# Mutating a minibinder against a Thalassotalea DUF3293 protein

The target was a DUF3293 domain-containing protein from Thalassotalea.

Target sequence: MSKQLSPQLMKIYQDTLYQVTINNETFPIELGESEGALHLWLQQQGVYAAALISAYNPYSEKLSEEENLKADNNLQSELKETGYQFHCGQGQSPSGDWIEPSVLVLNIDRRNACLLAQKYRQNAFVFLFSTPSHTLSEIVVSEE

Starting binder: SIAEIIEILSARFERLAQRAVELQDEVRQARGSRAERRLRRRYRRLKRIVPRLFRIIKRLLAIDARLRA

Backbone model:
């Protein structure tokens, strides 16, 4: 429908290992349908929608660590001011040669998650929707 | 059949859960405005319904799994 990522960039997003840390416990975010630990945690909290969003390296353009930390601080401050709960997460290459800090934002709908990712000039983010049977985690292109 | 009931209720759950998340944001954005009370009422209604529907579906899934075992 809208703009899509190149096949090469989409593969990088699909191969990325996503995770979130909640109360000092690390949960993988498994793309597709999952009944794993994060799914169970989300059920326990009554959270049905969430988004993993980064402020790092807008449009996949490498920025300095200082610039990326500033962008991340801005994102976290905005989430606090708006009243969203969130937890620190990351995406990591399978080889471990890069790690991109991110945040799992709880109780955000897909449209608002997309707008937030667009504001921080991200190509894509991971959207999670939790049902009684599983949590579906999908890569969403921010430009729709 | 129980599978058909699960499918119907699951589709309803998805619509209502999505609406509840949207309403939470709408209430947040309407803070201090005249619309806030109306939006909060709608949100509270869904906050009661959605978890109940969740539990019903989860029980039906467990029953269905036992019947197929």
């Amino acid at each position: 429908m809208s703009k899509q990522l190149s096949p090469q960039l989409m593969k990088i997003y699909q191969d990325t290992l996503y995770q979130v840390t909640i109360n000092n416990e690390t949960f993988p975010i498994e793309l597709g349908e999952s009944e794993g630990a994060l799914h169970l945690w989300l059920q326990q909290q009554g959270v049905y929608a969430a988004a993993l969003i980064s402020a790092y390296n807008p449009y996949s353009e490498k920025l300095s660590e200082e610039e990326n930390l500033k962008a991340d601080n801005n994102l976290q401050s905005e989430l606090k001011e708006t009243g969203y709960q969130f937890h620190c997460g990351q995406g990591q290459s399978p080889s471990g040669d890069w790690i991109e800090p991110s945040v799992l934002v709880l109780n955000i709908d897909r449209r608002n998650a997309c707008l937030l990712a667009q504001k921080y000039r991200q190509n894509a983010f991971v959207f999670l929707f939790s049902t009684p049977s599983h949590t579906l985690s999908e890569i969403v292109v921010s430009e729709e | 059949s129980i599978a058909e009931i699960i499918e119907i209720l699951s589709a309803r759950f998805e619509r209502l859960a999505q609406r509840a998340v949207e309403l939470q944001d709408e209430v947040r954005q309407a803070r201090g405005s005249r619309a806030e009370r109306r939006l909060r009422r709608r949100y509270r209604r869904l906050k009661r319904i959605v978890p109940r529907l969740f539990r019903i579906i989860k029980r039906l899934l467990a029953i269905d799994a036992r019947l197929r075992a």

Every structure and every verdict on binding here was computed, and none was measured.

## The second helix, facing P132 and Y48

Let's begin with L61T, on the binder's second helix, where the leucine rested against target loop residues P132 and S133. The prediction was that this mutant should bind far less tightly than the starting design. It found no reliable placement on the target. Threonine is shorter and more polar, so it probably could not replace the leucine's nonpolar contact.

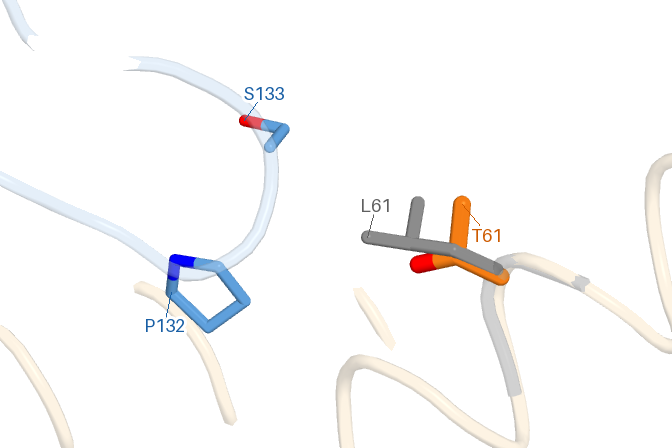
L61T laid onto the starting design's pose near target P132 and S133, with the old side chain gray, the new one orange and target residues blue. Dashes in these pictures mark polar contacts in a single prediction; the text counts only contacts that most of the models share.

On the same helix, V50L enlarged a valine that touched the target's Y48. In the model, this mutant performed far worse than the starting design, and its position on the target was uncertain. Both side chains are hydrophobic, so my guess is that leucine's extra length and different branching fitted poorly beside the tyrosine.

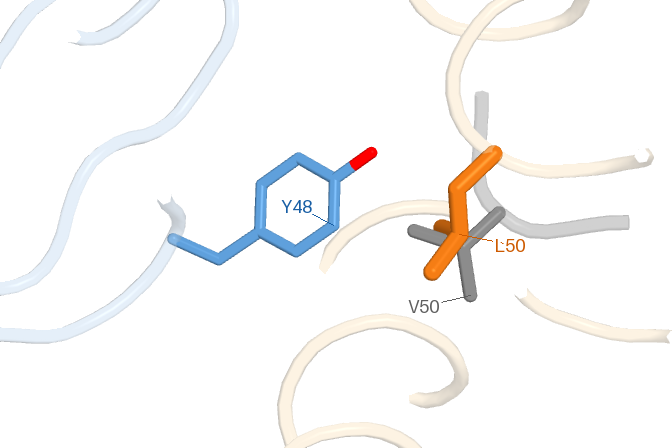
V50L beside target Y48.

## The first helix, from its tip to Y84

Next came D25N, on the first helix. The aspartate hydrogen-bonded to target Y84 and N112, leaned on Y84, and sat close to another negative charge, the target's D109. This mutant was expected to show far stronger binding than the starting design, and it became the best design so far.

Of those contacts, asparagine kept only the hydrogen bond to Y84. Elsewhere on the binder, K58 gained contact with target P132, and R28 stopped packing against Y84. So why the gain? A short side chain had held its charge near D109, and relieving that repulsion plausibly outweighed the lost contacts.

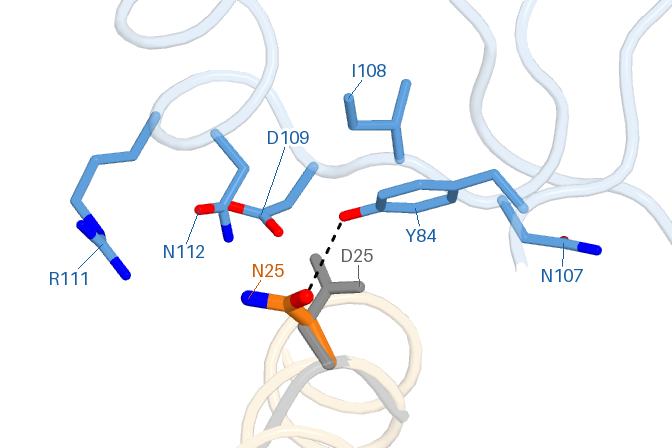
D25N among target residues including Y84, D109 and N112.

With N25 in place, I2L changed an isoleucine at the tip of the first helix that had no lasting contact with the target. The predicted interface became neither stronger nor weaker, and I2 stayed. Leucine made no steady contact either, so the target presumably had little way to tell them apart.

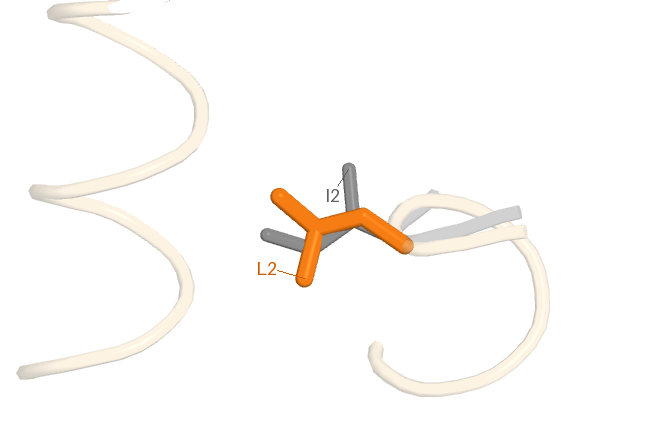
I2L, with no target residue close enough to draw.

E14D shortened a binder glutamate that lay against F129, on a target strand. It left the modelled hold about where the best design so far had it, and was not kept. Aspartate still reached F129, which suggests that the extra carbon added little.

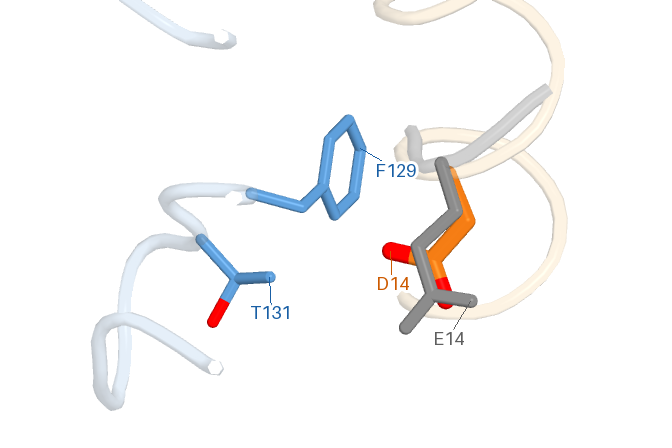
E14D near target F129 and T131.

## Around the target's Y48, N107 and P132 loops

Back on the second helix, F54L replaced a phenylalanine that touched target Q43, Y48 and P132. Honestly, in the prediction this looked like a big step backward from the best design so far. Leucine kept Q43 and P132 but lost Y48. Although binder R28 regained Y84, binder A17, K58 and L61 lost touch with target F129, P132 and S133, respectively. Leucine's shape may have seated the binder less well, with effects beyond its own position.

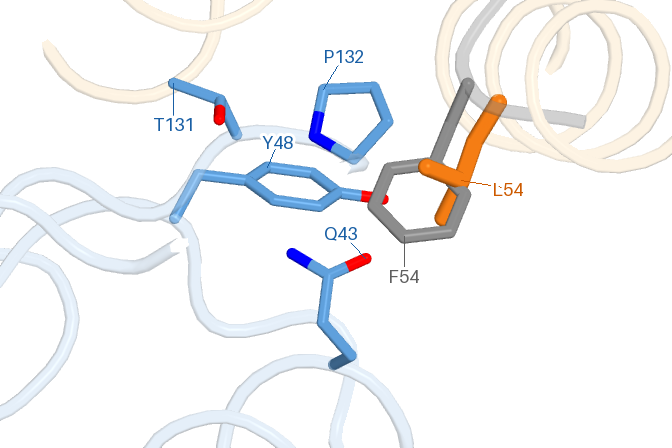
F54L among target Q43, Y48, T131 and P132.

Q24R altered a first-helix glutamine that only grazed the target's N107. By the calculation, this mutant should bind far less tightly than the best design so far. Arginine pressed more fully against N107, while binder K58 lost P132. Those contacts hardly explain so large a drop, but notice that touching more of N107 did not make a better design.

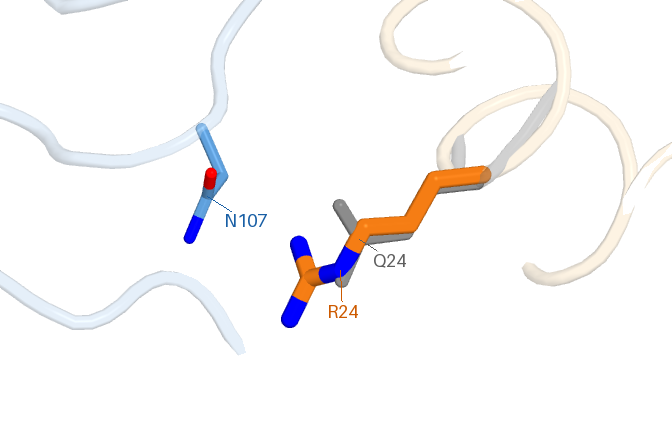
Q24R beside target N107.

L61E put a negative charge in place of the binder leucine on target P132 and S133. Against the target, its computed performance was far worse than that of the best design so far. Glutamate only brushed the two residues, although binder R28 regained Y84. A carboxylate prefers water, and it was probably a poor partner for the nonpolar proline ring.

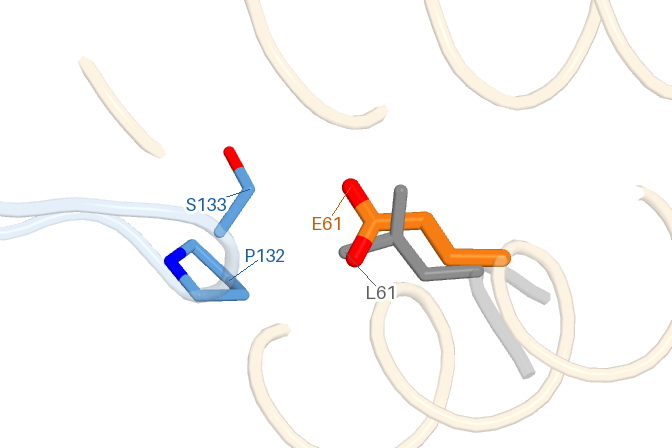
L61E near target P132 and S133.

E14I made the opposite kind of exchange, putting a hydrophobic side chain in place of the binder glutamate on target F129. Its predicted binding was on par with the best design so far, so E14 remained. Isoleucine touched both F129 and T131, and binder E22 no longer sat close to the like charge of target D109. Neither change paid off, suggesting that position 14 was fairly indifferent to side-chain chemistry.

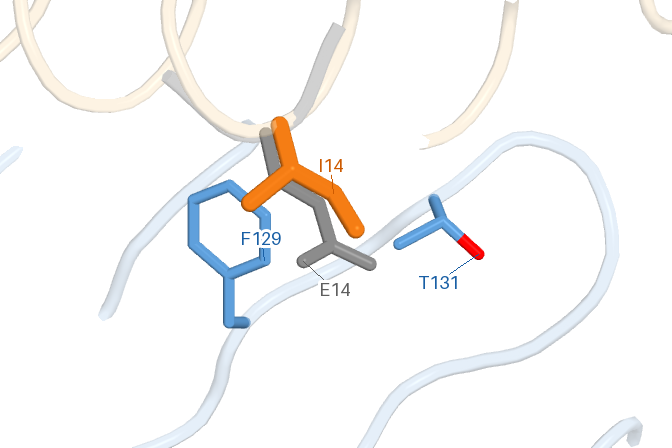
E14I near target F129 and T131.

One turn of thought further, take its neighbour: F13H changed the binder phenylalanine that lay against target Y48, T131 and P132. Under this mutation, the modelled interface became far weaker than in the best design so far, and no dependable binding arrangement emerged. Histidine offers a ring too, but a smaller and more polar one, which likely covered this patch poorly.

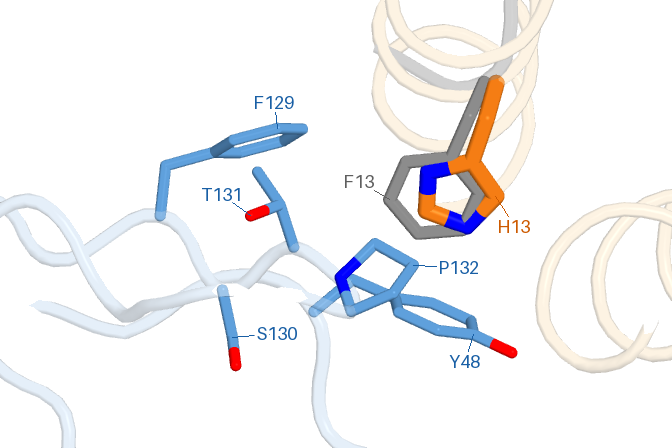
F13H among target residues including Y48, T131 and P132.

L61T then returned, this time alongside N25, again replacing the leucine on target P132 and S133. It left the predicted hold plainly looser than that of the best design so far. Threonine made no lasting contact with the target. With both threonine and glutamate pulling away from this loop, the position seemed to need leucine's nonpolar reach.

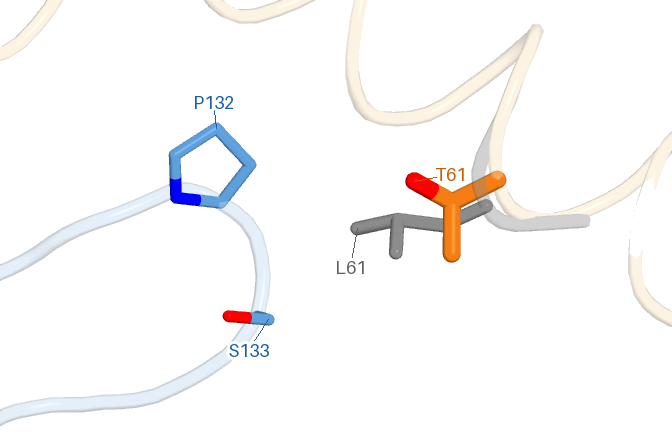
L61T beside target P132 and S133.

F54N put a small amide in place of the binder phenylalanine on target Q43, Y48 and P132. This one looked like a clear improvement in the prediction, and the mutant carrying N25 and N54 became the best design so far.

Asparagine hydrogen-bonded to Q43 and still touched Y48 and P132. Binder K58 now also packed against Q43, and binder R28 returned to Y84. Compare leucine, which lost Y48 and offered no hydrogen bond. My reading is that this position rewarded keeping Y48 while giving Q43 a polar partner, and that a large hydrophobic ring was dispensable.

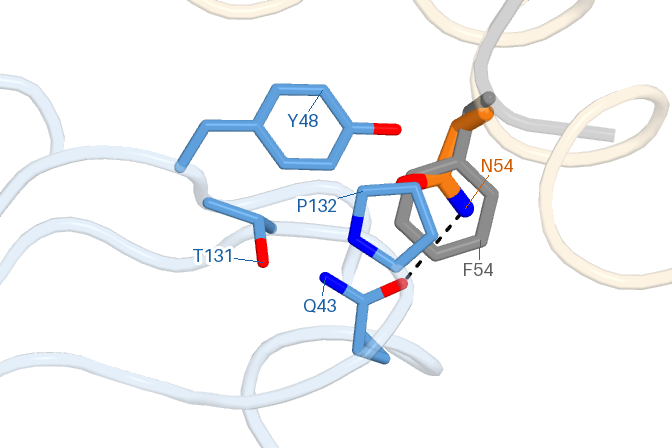
F54N among target Q43, Y48, T131 and P132.

## The binder's surface and the contact at P132

E4A removed a charge near the start of the first helix, where the glutamate had no steady partner on the target. The calculation said this mutant should bind about as well as the best design so far, and it was not adopted. Alanine stayed clear of the target too, which probably explains the indifference.

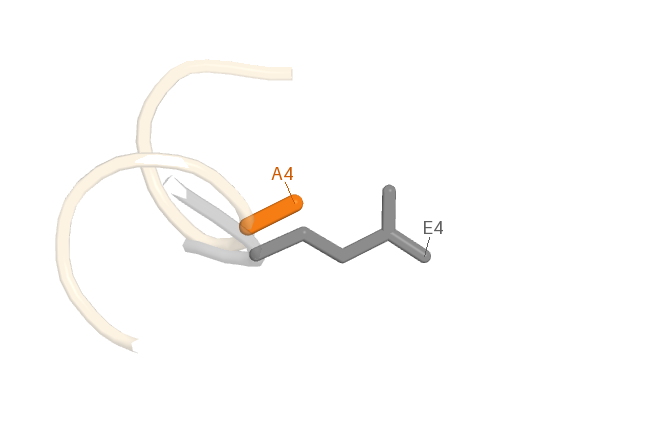
E4A, with no target residue near enough to show.

R44E reversed a charge on the second helix, at an arginine with no sustained target contact. In the model it performed on par with the best design so far, and R44 stayed. Glutamate found no regular partner either, so the charge here apparently mattered little to the target.

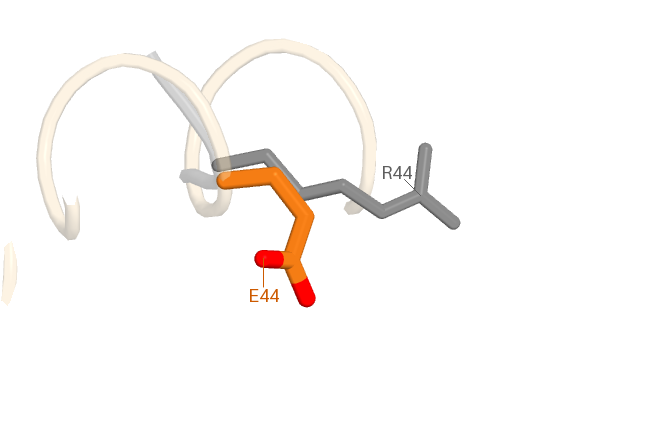
R44E, with no target residue within drawing range.

I57V trimmed a carbon from a binder isoleucine resting on target P132. Binding was expected to match the best design so far, which kept I57. Valine still touched the proline, so a slightly smaller hydrophobic side chain seemed sufficient.

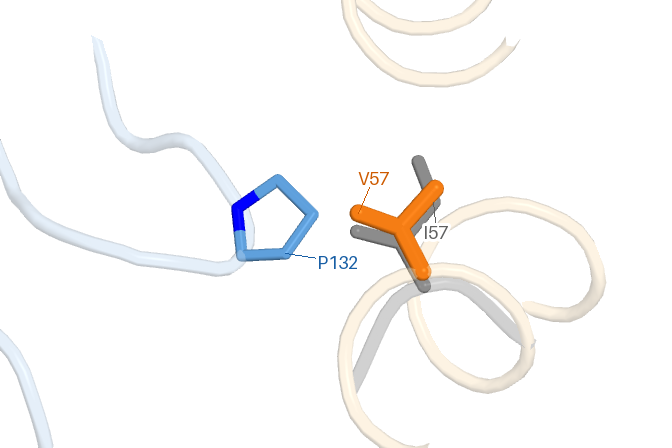
I57V beside target P132.

## The first helix along D109, F129 and Y84

V21K replaced a binder valine nestled against target A49, N107, I108 and D109. Under this mutation, the computed interface became far weaker than in the best design so far. The binder had no convincing placement on the target. You might have hoped for a salt bridge to D109, but a long, charged lysine probably could not fit where the compact valine had sat.

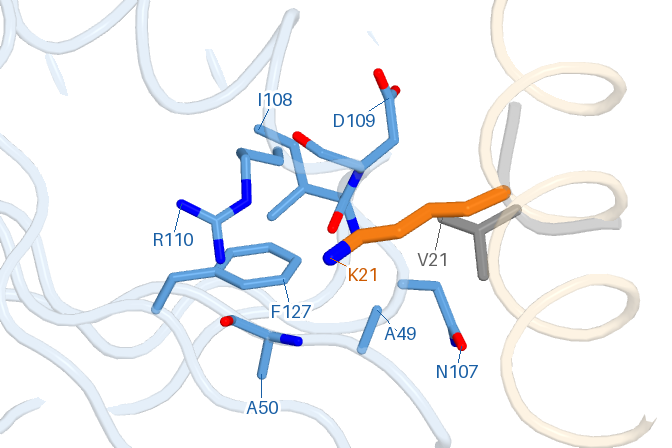
V21K laid onto the earlier design's pose, among target residues including A49, N107, I108 and D109.

E14D came up again, now with N54 present, shortening the binder glutamate on target F129. It left the predicted hold about as it was in the best design so far, and was not carried forward. Aspartate again kept the F129 contact, in keeping with a tolerant position.

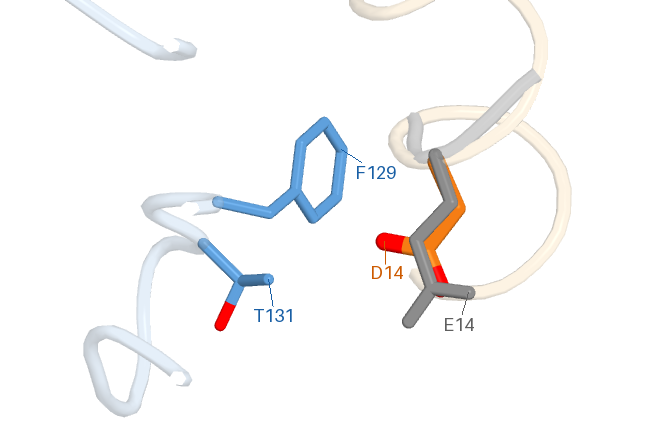
E14D alongside target F129 and T131.

N25E brought a negative charge back to the binder position where asparagine hydrogen-bonded to target Y84. Honestly, the prediction looked like a wash against the best design so far, and N25 stayed. Glutamate kept the bond to Y84, and binder R28 formed another to the same tyrosine.

That refines our explanation of D25N, because negative charge as such was tolerated here. The longer glutamate may have held its charge farther from target D109 than aspartate could.

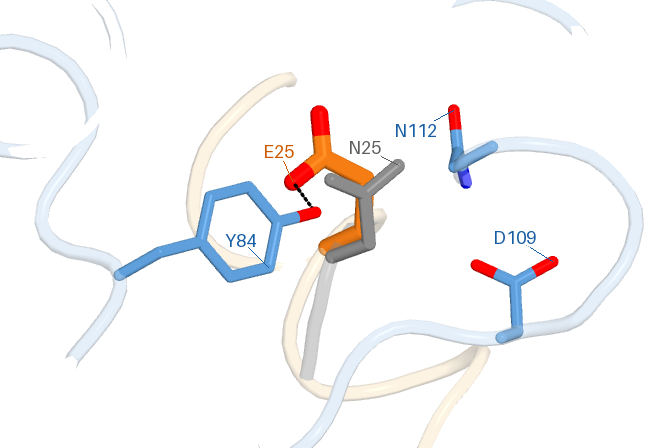
N25E near target Y84, D109 and N112.

## What this target wants

The best design overall carried D25N and F54N. It was predicted to bind far better than the starting design, with a confidently modelled interface.

Final binder: SIAEIIEILSARFERLAQRAVELQNEVRQARGSRAERRLRRRYRRLKRIVPRLNRIIKRLLAIDARLRA

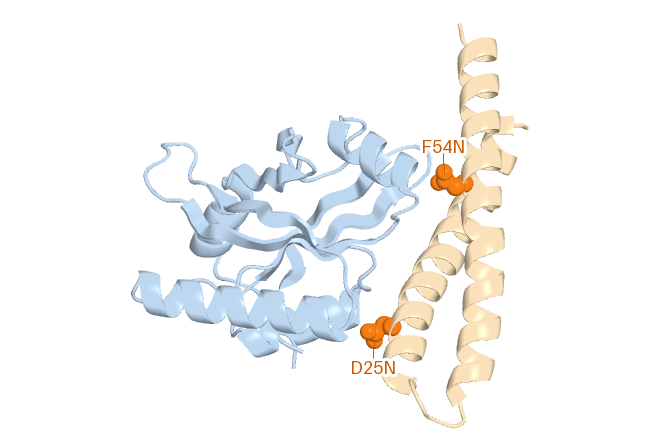
The final complex, with the target pale blue, the binder pale orange and the side chains that differ from the start as orange spheres.

So what did the predictions favor? They favored nonpolar side chains of the right shape at four binder positions: phenylalanine at 13 against target Y48, T131 and P132; valine at 21 against A49 and N107 through D109; valine at 50 against Y48; and leucine at 61 against P132 and S133. Isoleucine or valine served at binder position 57, also on P132.

They also favored two polar contacts. Binder position 25 did best with asparagine or glutamate hydrogen-bonded to target Y84, and position 54 with asparagine, bonding to target Q43 while staying against Y48. Binder position 14 accepted acidic and hydrophobic residues alike, and the mutations at 2, 4 and 44 made little difference.

On the binder, the predictions argued against the short acid at 25, leucine at 50 or 54, arginine at 24, and polar or charged replacements at 13, 21 and 61.